RefZ is a DNA-binding protein from Bacillus, and the sequence used here may be just one domain of it.

Target sequence: MKEESWVMGVKKNRYKNNTKNEIIEAALLLFHANGYDGTSIRDIAAKAQTNPANIAYYFKNKAGLLEYCFIHYLEGYIRIIEAELDYLESGSAAPDQCLLSIMAGLLDFQNEHLLAARFVTREMSLDTTLNREVLTTYMAKESYYLRYVIERGISEGRLQKVHIPTFILQIKGLLNAPVFNVQYASELLYIPANDPYFQEQYKDQCIQLVSSFIQQKKLMPIL

The starting design was an 84-residue minibinder: MVERATNGDLEAEATLEGSRLTVRVEMNGQEDELAYEVPEDQLESLTKKFRFLMKDAEGKLPYAEVTVEANKNGLRIDPELRRF

Predicted complex (target, then binder):
Amino acid sequence: MKEESWVMGVKKNRYKNNTKNEIIEAALLLFHANGYDGTSIRDIAAKAQTNPANIAYYFKNKAGLLEYCFIHYLEGYIRIIEAELDYLESGSAAPDQCLLSIMAGLLDFQNEHLLAARFVTREMSLDTTLNREVLTTYMAKESYYLRYVIERGISEGRLQKVHIPTFILQIKGLLNAPVFNVQYASELLYIPANDPYFQEQYKDQCIQLVSSFIQQKKLMPIL
Amino acid sequence: MVERATNGDLEAEATLEGSRLTVRVEMNGQEDELAYEVPEDQLESLTKKFRFLMKDAEGKLPYAEVTVEANKNGLRIDPELRRF
């Protein structure tokens, strides 16, 4: 059954966006639960309360739908980083504030899109050819942006000198942990991944941890 | 032109000299400053947000966000302490 969206007395002029998003959400749920190979277009259509023809219209086939799921999430992810870089590039923020804002914004984005974040993070961790070209493209953008902010921060004296590749890997580890370790957190630590209190506590501690690390001064003021 | 404003412990000051806008913050003995060259076509109509990393005594790391409005008649600023 296809539901036409009516909000606040005005028919949405974004015809087809609600249907497209419902298909994406259904696809993510089924791909996560049953795997890509274990999910059919008919399964997705049924879950999204639509028909296979609508899926073919928007995405051509299952592979196209999967690719779109990756691109849609990753474009939003990169847009968070680029928005914070705009502050840095305009002189409206320093590199240390920019880096912390990137981390906070990405944690918030992952929490707002938890199912997609879990799916994409799992796919990036596997030795698989599924959408590798797409993943590599966005990972290269992310690594470039992070390196740029960190290098500039070191140059401006806002960050201590660090081994940059290692630090980027540590940042990625902090970002990935809550979406990659959901069962560990819920079953052993008693912290559900979708709990807003946990999400805020994790973000606060990540910000605190990274801030303390980047602001470490070598003792022995050498004046 | 100079304008000052306060929000709790957060103090902010903006100075516009020609096209150079300087925004300074101070809180709990911490201070920071950013400078921005205002494009000529914005000197009579600018709204811009500046962000500063701040440390507080309560263990969370806020940032200061100072909204600056500038026009030919003066500066207005609105400092706000925000959480990441």
């Amino acid at each position: 059954m296809k539901e036409e969206s009516w909000v606040m007395g005005v028919k949405k002029n974004r015809y087809k966006n609600n249907t497209k998003n419902e298909i994406i959400e259904a696809a993510l749920l089924l791909f996560h639960a049953n795997g890509y190979d274990g999910t059919s277009i008919r399964d997705i259509a049924a879950k999204a309360q639509t028909n296979p023809a609508n899926i073919a219209y928007y995405f051509k086939n299952k592979a196209g739908l999967l690719e779109y799921c990756f691109i849609h999430y990753l474009e939003g992810y990169i847009r968070i980083i680029e928005a914070e870089l705009d502050y840095l590039e305009s002189g409206s923020a320093a590199p240390d504030q920019c880096l912390l804002s990137i981390m906070a914004g990405l944690l918030d984005f992952q929490n707002e899109h938890l199912l997609a974040a879990r799916f994409v993070t799992r796919e990036m961790s596997l030795d698989t050819t599924l959408n590798r070209e797409v993943l590599t493209t966005y990972m290269a953008k992310e690594s470039y942006y992070l390196r740029y902010v960190i290098e500039r921060g070191i140059s401006e004296g806002r960050l201590q000198k660090v081994h940059i590749p290692t630090f980027i890997l540590q940042i990625k580890g902090l970002l990935n942990a809550p979406v990659f370790n959901v069962q560990y957190a819920s079953e052993l630590l008693y912290i559900p991944a979708n709990d807003p209190y946990f999400q805020e506590q994790y973000k606060d501690q990540c910000i605190q941890l990274v801030s303390s690390f980047i602001q470490q001064k070598k003792l022995m003021p050498i004046l | 032109m100079v304008e000052r404003a306060t929000n709790g412990d957060l103090e902010a000051e903006a100075t516009l000299e020609g096209s150079r806008l300087t925004v300074r913050v101070e809180m709990n003995g911490q201070e920071d400053e950013l400078a921005y060259e205002v494009p000529e076509d914005q000197l009579e109509s600018l709204t811009k947000k500046f962000r500063f990393l701040m440390k507080d005594a309560e263990g969370k790391l806020p940032y200061a966000e100072v909204t600056v409005e500038a026009n030919k008649n003066g500066l207005r600023i609105d400092p706000e302490l925000r959480r990441f």

The site on RefZ combined a loop (G91 to A94), the helical residues on either side of it, nearby R158, and a helical stretch from E200 to Q215. Strands of the starting binder lay against this surface, with the terminal F84 also making contact.

All structures and effects here were computed, not measured, by comparing how a model rated each predicted interface. Every change was made to the binder, starting from the running best.

## Design 1: K49W and F52A

K49W with F52A came out far behind the starting design in the prediction. In the strand along the target loop, K49 had made a backbone hydrogen bond to target S92, while F52 only grazed target Q97. The model could no longer place the binder reliably. Tryptophan may have been too bulky, or alanine may have hollowed out the binder's fold.

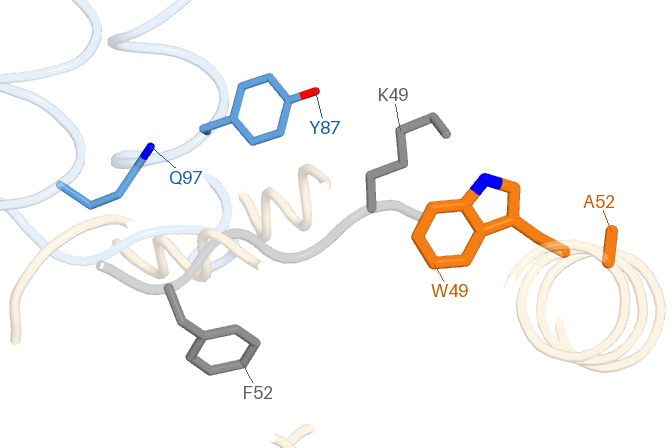
K49W and F52A overlaid on the earlier pose near target Y87 and Q97, with old side chains gray, new ones orange and target residues blue. Dashes in these pictures mark polar contacts in a single prediction; the description keeps to bonds found in a majority of the models.

## Design 2: K49P and E69I

The pair K49P and E69I was predicted to boost binding and became the running best. Proline kept the backbone hydrogen bond to target S92 and added packing against target Y87, a plausible match between a small nonpolar ring and an aromatic one. Position 69, in the next strand, had no stable target contact either way, though an indirect contribution remained possible.

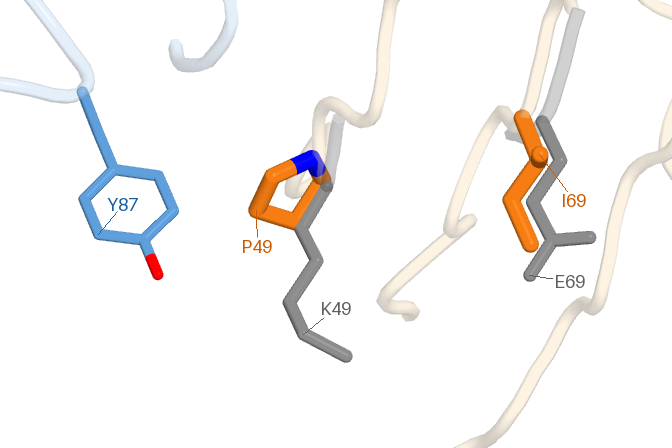
K49P and E69I, with target Y87.

## Design 3: K48L and F84T

With K48L and F84T, the binder was much less likely to bind, by the model. K48 had hydrogen-bonded to target S90, which a leucine side chain cannot do. F84 had packed against target L100, S101, A104 and I207, a largely nonpolar patch that threonine is probably too small to cover. No dependable pose emerged, and either change could have been responsible.

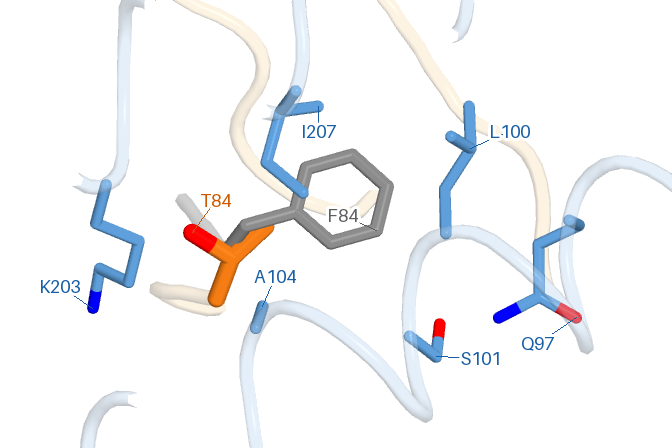
F84T, with target L100, S101, A104, K203 and I207.

## Design 4: L61E

L61E alone was computed to be strongly unfavorable. The leucine, a strand residue, had rested against target I207, and with glutamate the binding pose became uncertain. A charged group was probably a poor partner for that hydrocarbon side chain, especially with the acidic target D204 nearby.

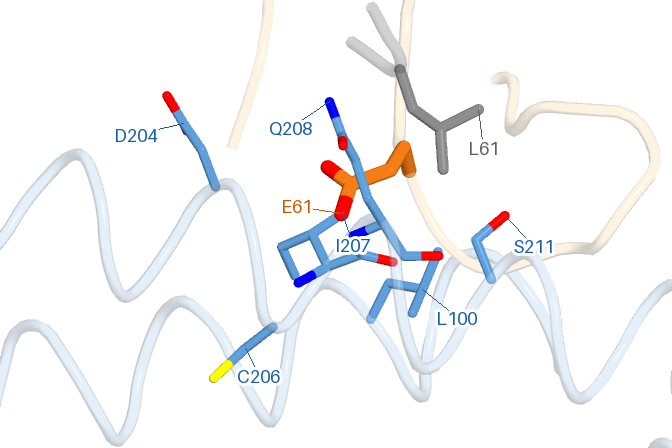
L61E overlaid on the earlier pose, with target D204, I207, Q208 and S211.

## Design 5: F50V, R51L and L53Y

Together, F50V, R51L and L53Y were predicted to diminish binding sharply. All three lay in one strand, where F50 had packed on target S92 and L53 on target D96, Q97 and L100. R51 had formed a salt bridge with target E84, a hydrogen bond to Y87, packing against Y87 and Q97, and a backbone hydrogen bond with S92. Leucine cannot supply arginine's polar side-chain contacts, making it a likely culprit, but the model gave no reliable pose to check.

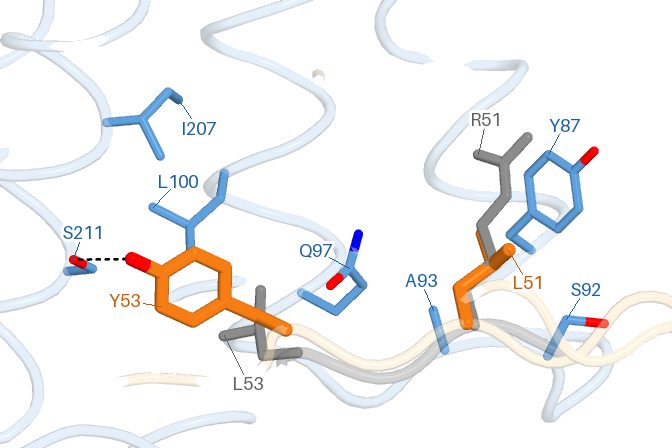
R51L and L53Y, with target Y87, S92, Q97 and L100.

## Design 6: Y36I, F52N and E65N

A design carrying Y36I, F52N and E65N fell far behind in the prediction and had no well-defined pose. Of these strand residues, Y36 had packed on target S90, while F52 and E65 merely brushed target Q97 and Y87, respectively. Such light contacts explained little. As in design 1, removing F52 may have disturbed the binder's own packing, though it was never changed alone.

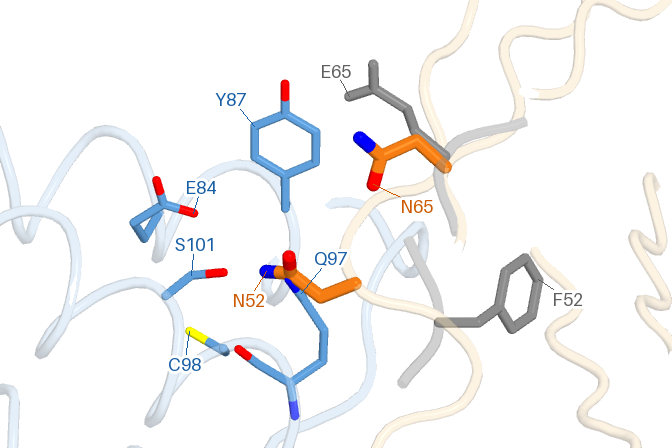
F52N and E65N overlaid on the earlier pose, with target E84, Y87 and Q97.

## Design 7: L34E, K48R and F84R

The combination of L34E, K48R and F84R was computed to be highly unfavorable. L34, in a strand, had packed on target A93, and F84 had covered the patch around target L100. Both became charged, which probably suited those nonpolar surfaces badly. Arginine could in principle have kept K48's hydrogen bond to target S90, but the pose was too uncertain to tell.

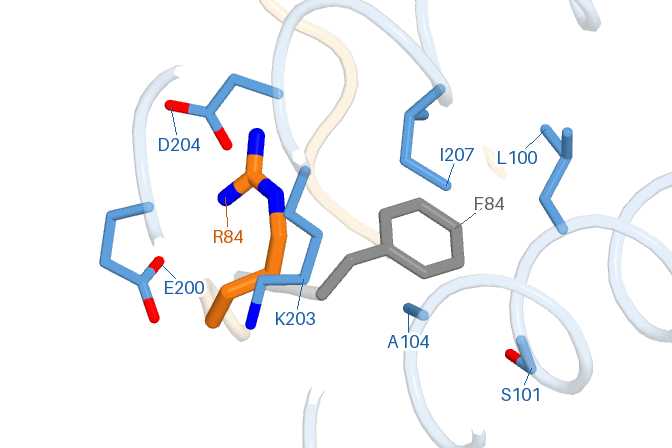
F84R overlaid on the earlier pose, with target L100, A104, K203 and I207.

## Design 8: L34M, R51L and F84L

L34M, R51L and F84L left the binder far less likely to bind, according to the model, which settled on no clear pose. Positions 34 and 84 stayed hydrophobic but presented different shapes to target A93 and the L100 patch. R51L again removed the charge that had paired with target E84. That loss may have dominated, although the three effects could not be separated.

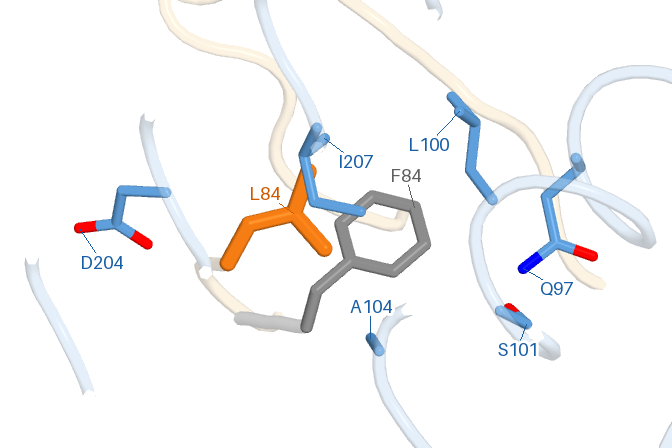
F84L overlaid on the earlier pose, with target L100, S101, A104 and I207.

## Design 9: F50K

The single change F50K was predicted to diminish binding greatly, and the binder's placement became unreliable. F50's only target contact had been packing against S92. Because side chains alternate along a strand, it may also have helped pack the binder's core, a role that a charged lysine would fill poorly.

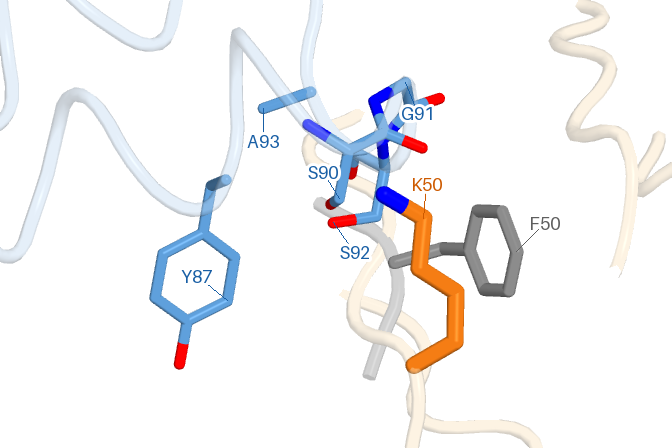
F50K overlaid on the earlier pose, with target S90, G91, S92 and A93.

## Design 10: Q42E, P62V and D78S

Q42E, P62V and D78S came out ahead in the prediction, and all three joined the running best. None of these positions, 42 in a loop and the others in strands, held a lasting target contact before or after. Elsewhere, L61 gained packing on target Q208 and F50 lost its packing on target S92. Valine favors strands and may have helped settle neighboring L61, but the contacts did not establish a cause.

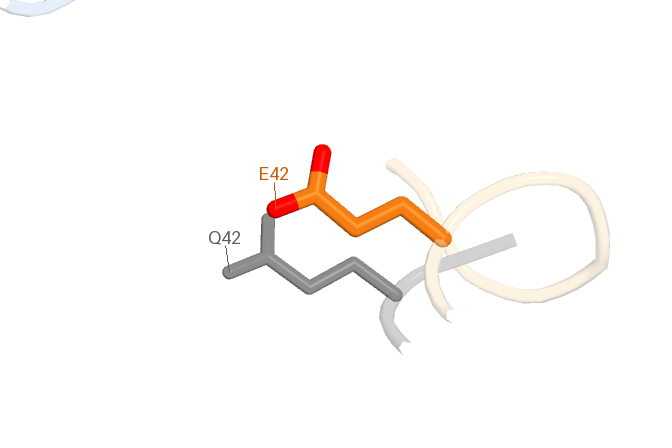
Q42E, with no target residue close enough to be drawn.

## Design 11: L34Y

On its own, L34Y was computed to be very unfavorable. Leucine had packed on target A93. Tyrosine kept that contact, added packing on target A94 and hydrogen-bonded to the A94 backbone. The contacts therefore did not explain the result, though the larger ring may have fitted awkwardly against the loop.

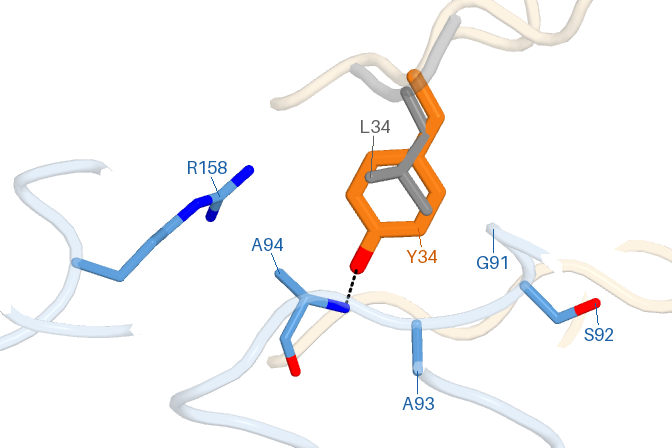
L34Y, with target S92, A93, A94 and R158.

## Design 12: D32E and R51Y

By the model, D32E with R51Y made binding much less likely. Position 32, in a strand, kept its salt bridge to target R158. Tyrosine at 51 packed on target Y87, S92 and Q97 and kept the backbone bond with S92, while F50 regained its contact with that serine. However, the salt bridge to target E84 and the hydrogen bond to Y87 disappeared, suggesting that packing could not replace arginine's polar contacts.

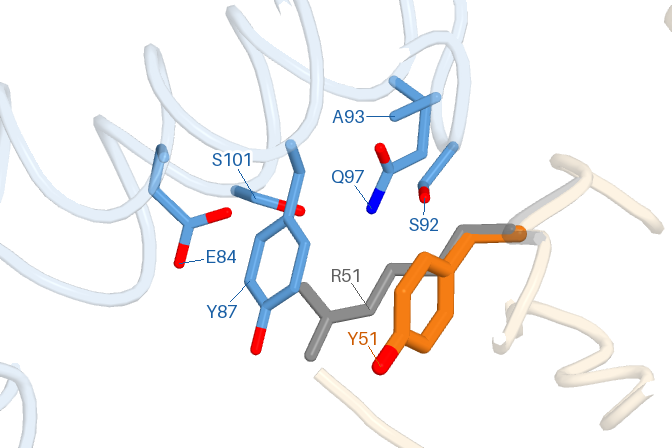
R51Y, with target E84, Y87, S92 and Q97.

## Design 13: L61P

L61P was predicted to boost binding and was carried forward in the running best. Proline packed on target I207, Q208 and S211, just as leucine had, so the contacts offered no explanation. Unlike the glutamate of design 4, it kept the position nonpolar, and its ring may have held the backbone in a suitable shape.

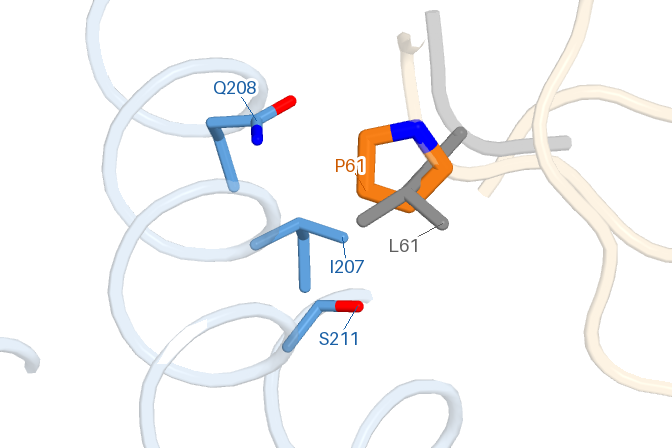
L61P, with target I207, Q208 and S211.

## Design 14: R83F and F84I

Changing the binder's tail with R83F and F84I put it far behind in the prediction. R83's salt bridges to target E200 and D204 were lost. Isoleucine kept the backbone bond to target K203 and packed on it, but left the L100 patch. Both losses plausibly mattered.

Elsewhere, L34 gained contact with target A94, and Y63 packed on and hydrogen-bonded to target S101. R51 lost its hydrogen bond to target Y87, L53 its packing on target D96, and P61 its packing on target S211.

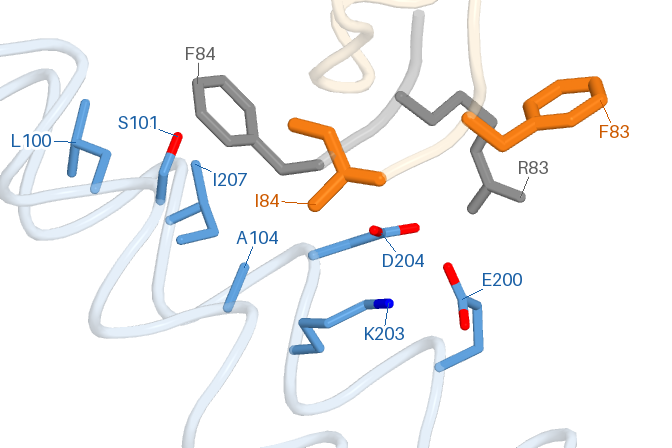
R83F and F84I, with target L100, E200, K203, D204 and I207.

## Design 15: E3A and E58D

E3A and E58D came out about level with the running best in the prediction and were not kept. Neither position, 3 in the first strand or 58 in a loop, made sustained contact with the target before or after, consistent with the neutral result.

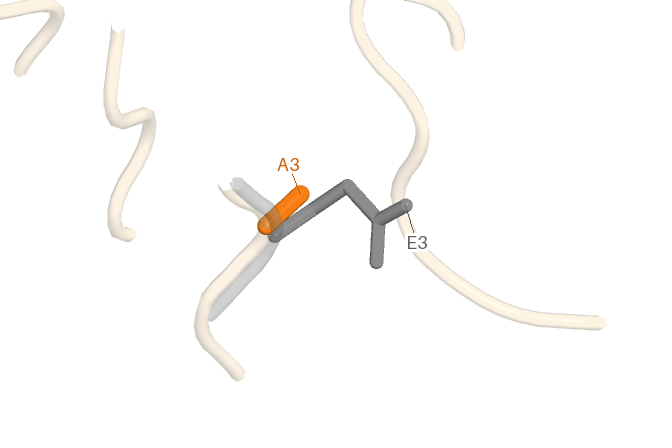
E3A, with no target residue near enough to be shown.

## Design 16: L34W and K60H

For L34W with K60H, the computed effect was strongly unfavorable. Tryptophan gave up target A93, packing instead on target A94 and R158 and hydrogen-bonding to the G91 backbone, while R51 picked up the A93 contact. K60, in a strand, had packed and formed a salt bridge with target D204, but histidine only skimmed target Q208. The lost charge pair may have contributed, as may a large ring at 34, echoing design 11.

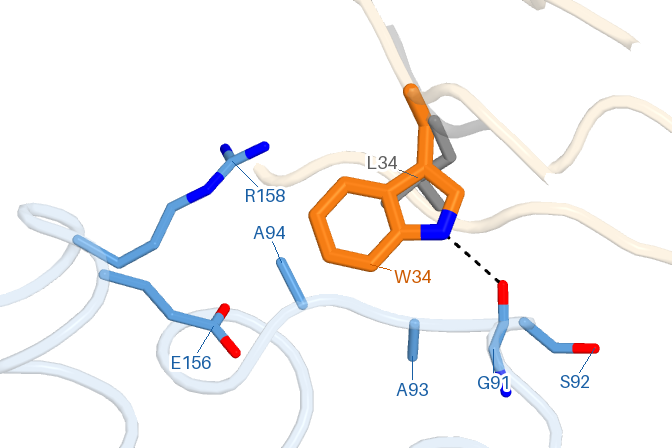
L34W, with target G91, A93, A94 and R158.

## Design 17: P49F and K55R

P49F and K55R were predicted to diminish binding by a wide margin. Phenylalanine kept the backbone bond to target S92 but lost proline's packing on target Y87, and R51 lost its hydrogen bond to that tyrosine. Farther along the strand, position 55 traded a faint contact with target Q215 for a hydrogen bond to target S211. The disruption around Y87 seemed the likelier cause, consistent with design 1, which also had an aromatic at 49.

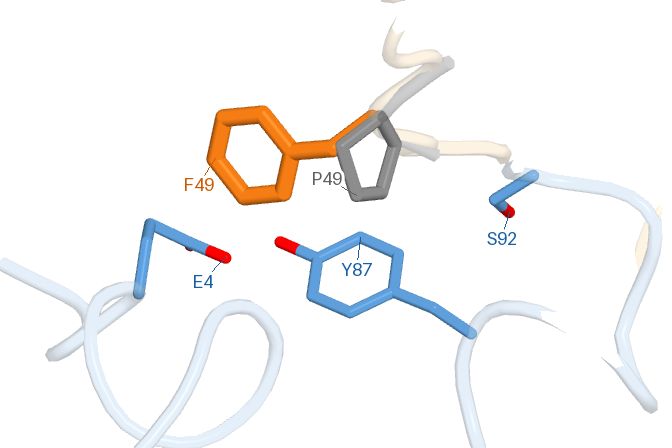
P49F, with target Y87 and S92.

## The final design

Design 13 was the overall best, carrying Q42E, K49P, L61P, P62V, E69I and D78S. It came out far ahead of the start in the prediction, with a confidently modelled interface.

Final sequence: MVERATNGDLEAEATLEGSRLTVRVEMNGQEDELAYEVPEDELESLTKPFRFLMKDAEGKPVYAEVTVIANKNGLRISPELRRF

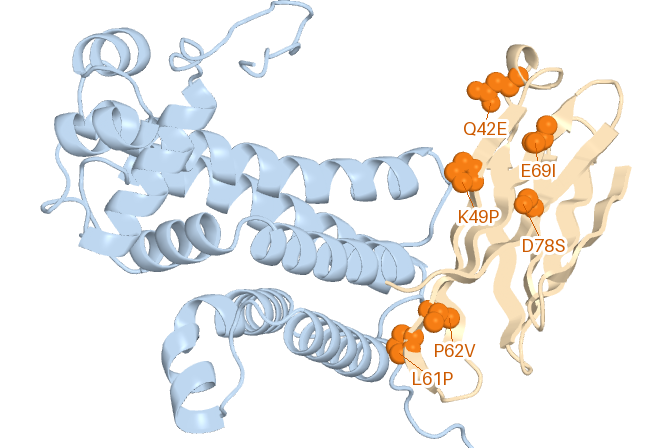
The whole final complex, with the target pale blue, the binder pale orange and side chains differing from the start as orange spheres.

## What the target wants

The predictions favored a binder strand bonded through its backbone to target S92, with proline at 49 against target Y87 and arginine at 51 reaching target E84 and Y87. They favored nonpolar side chains of particular shapes: leucine at 34 on target A93, leucine at 53 and phenylalanine at 84 around target L100, and proline at 61 on target I207. The best model also paired binder D32 with target R158, K48 with target S90 and S92, K60 with target D204, and R83 with target E200 and D204.

The clearest changes to avoid, each tested alone, were glutamate at 61, lysine at 50 and tyrosine at 34. Replacing F52, R51 or F84, or placing an aromatic at 49, was also disfavored, though only in combination with other changes. Extra contacts alone did not ensure better predicted binding.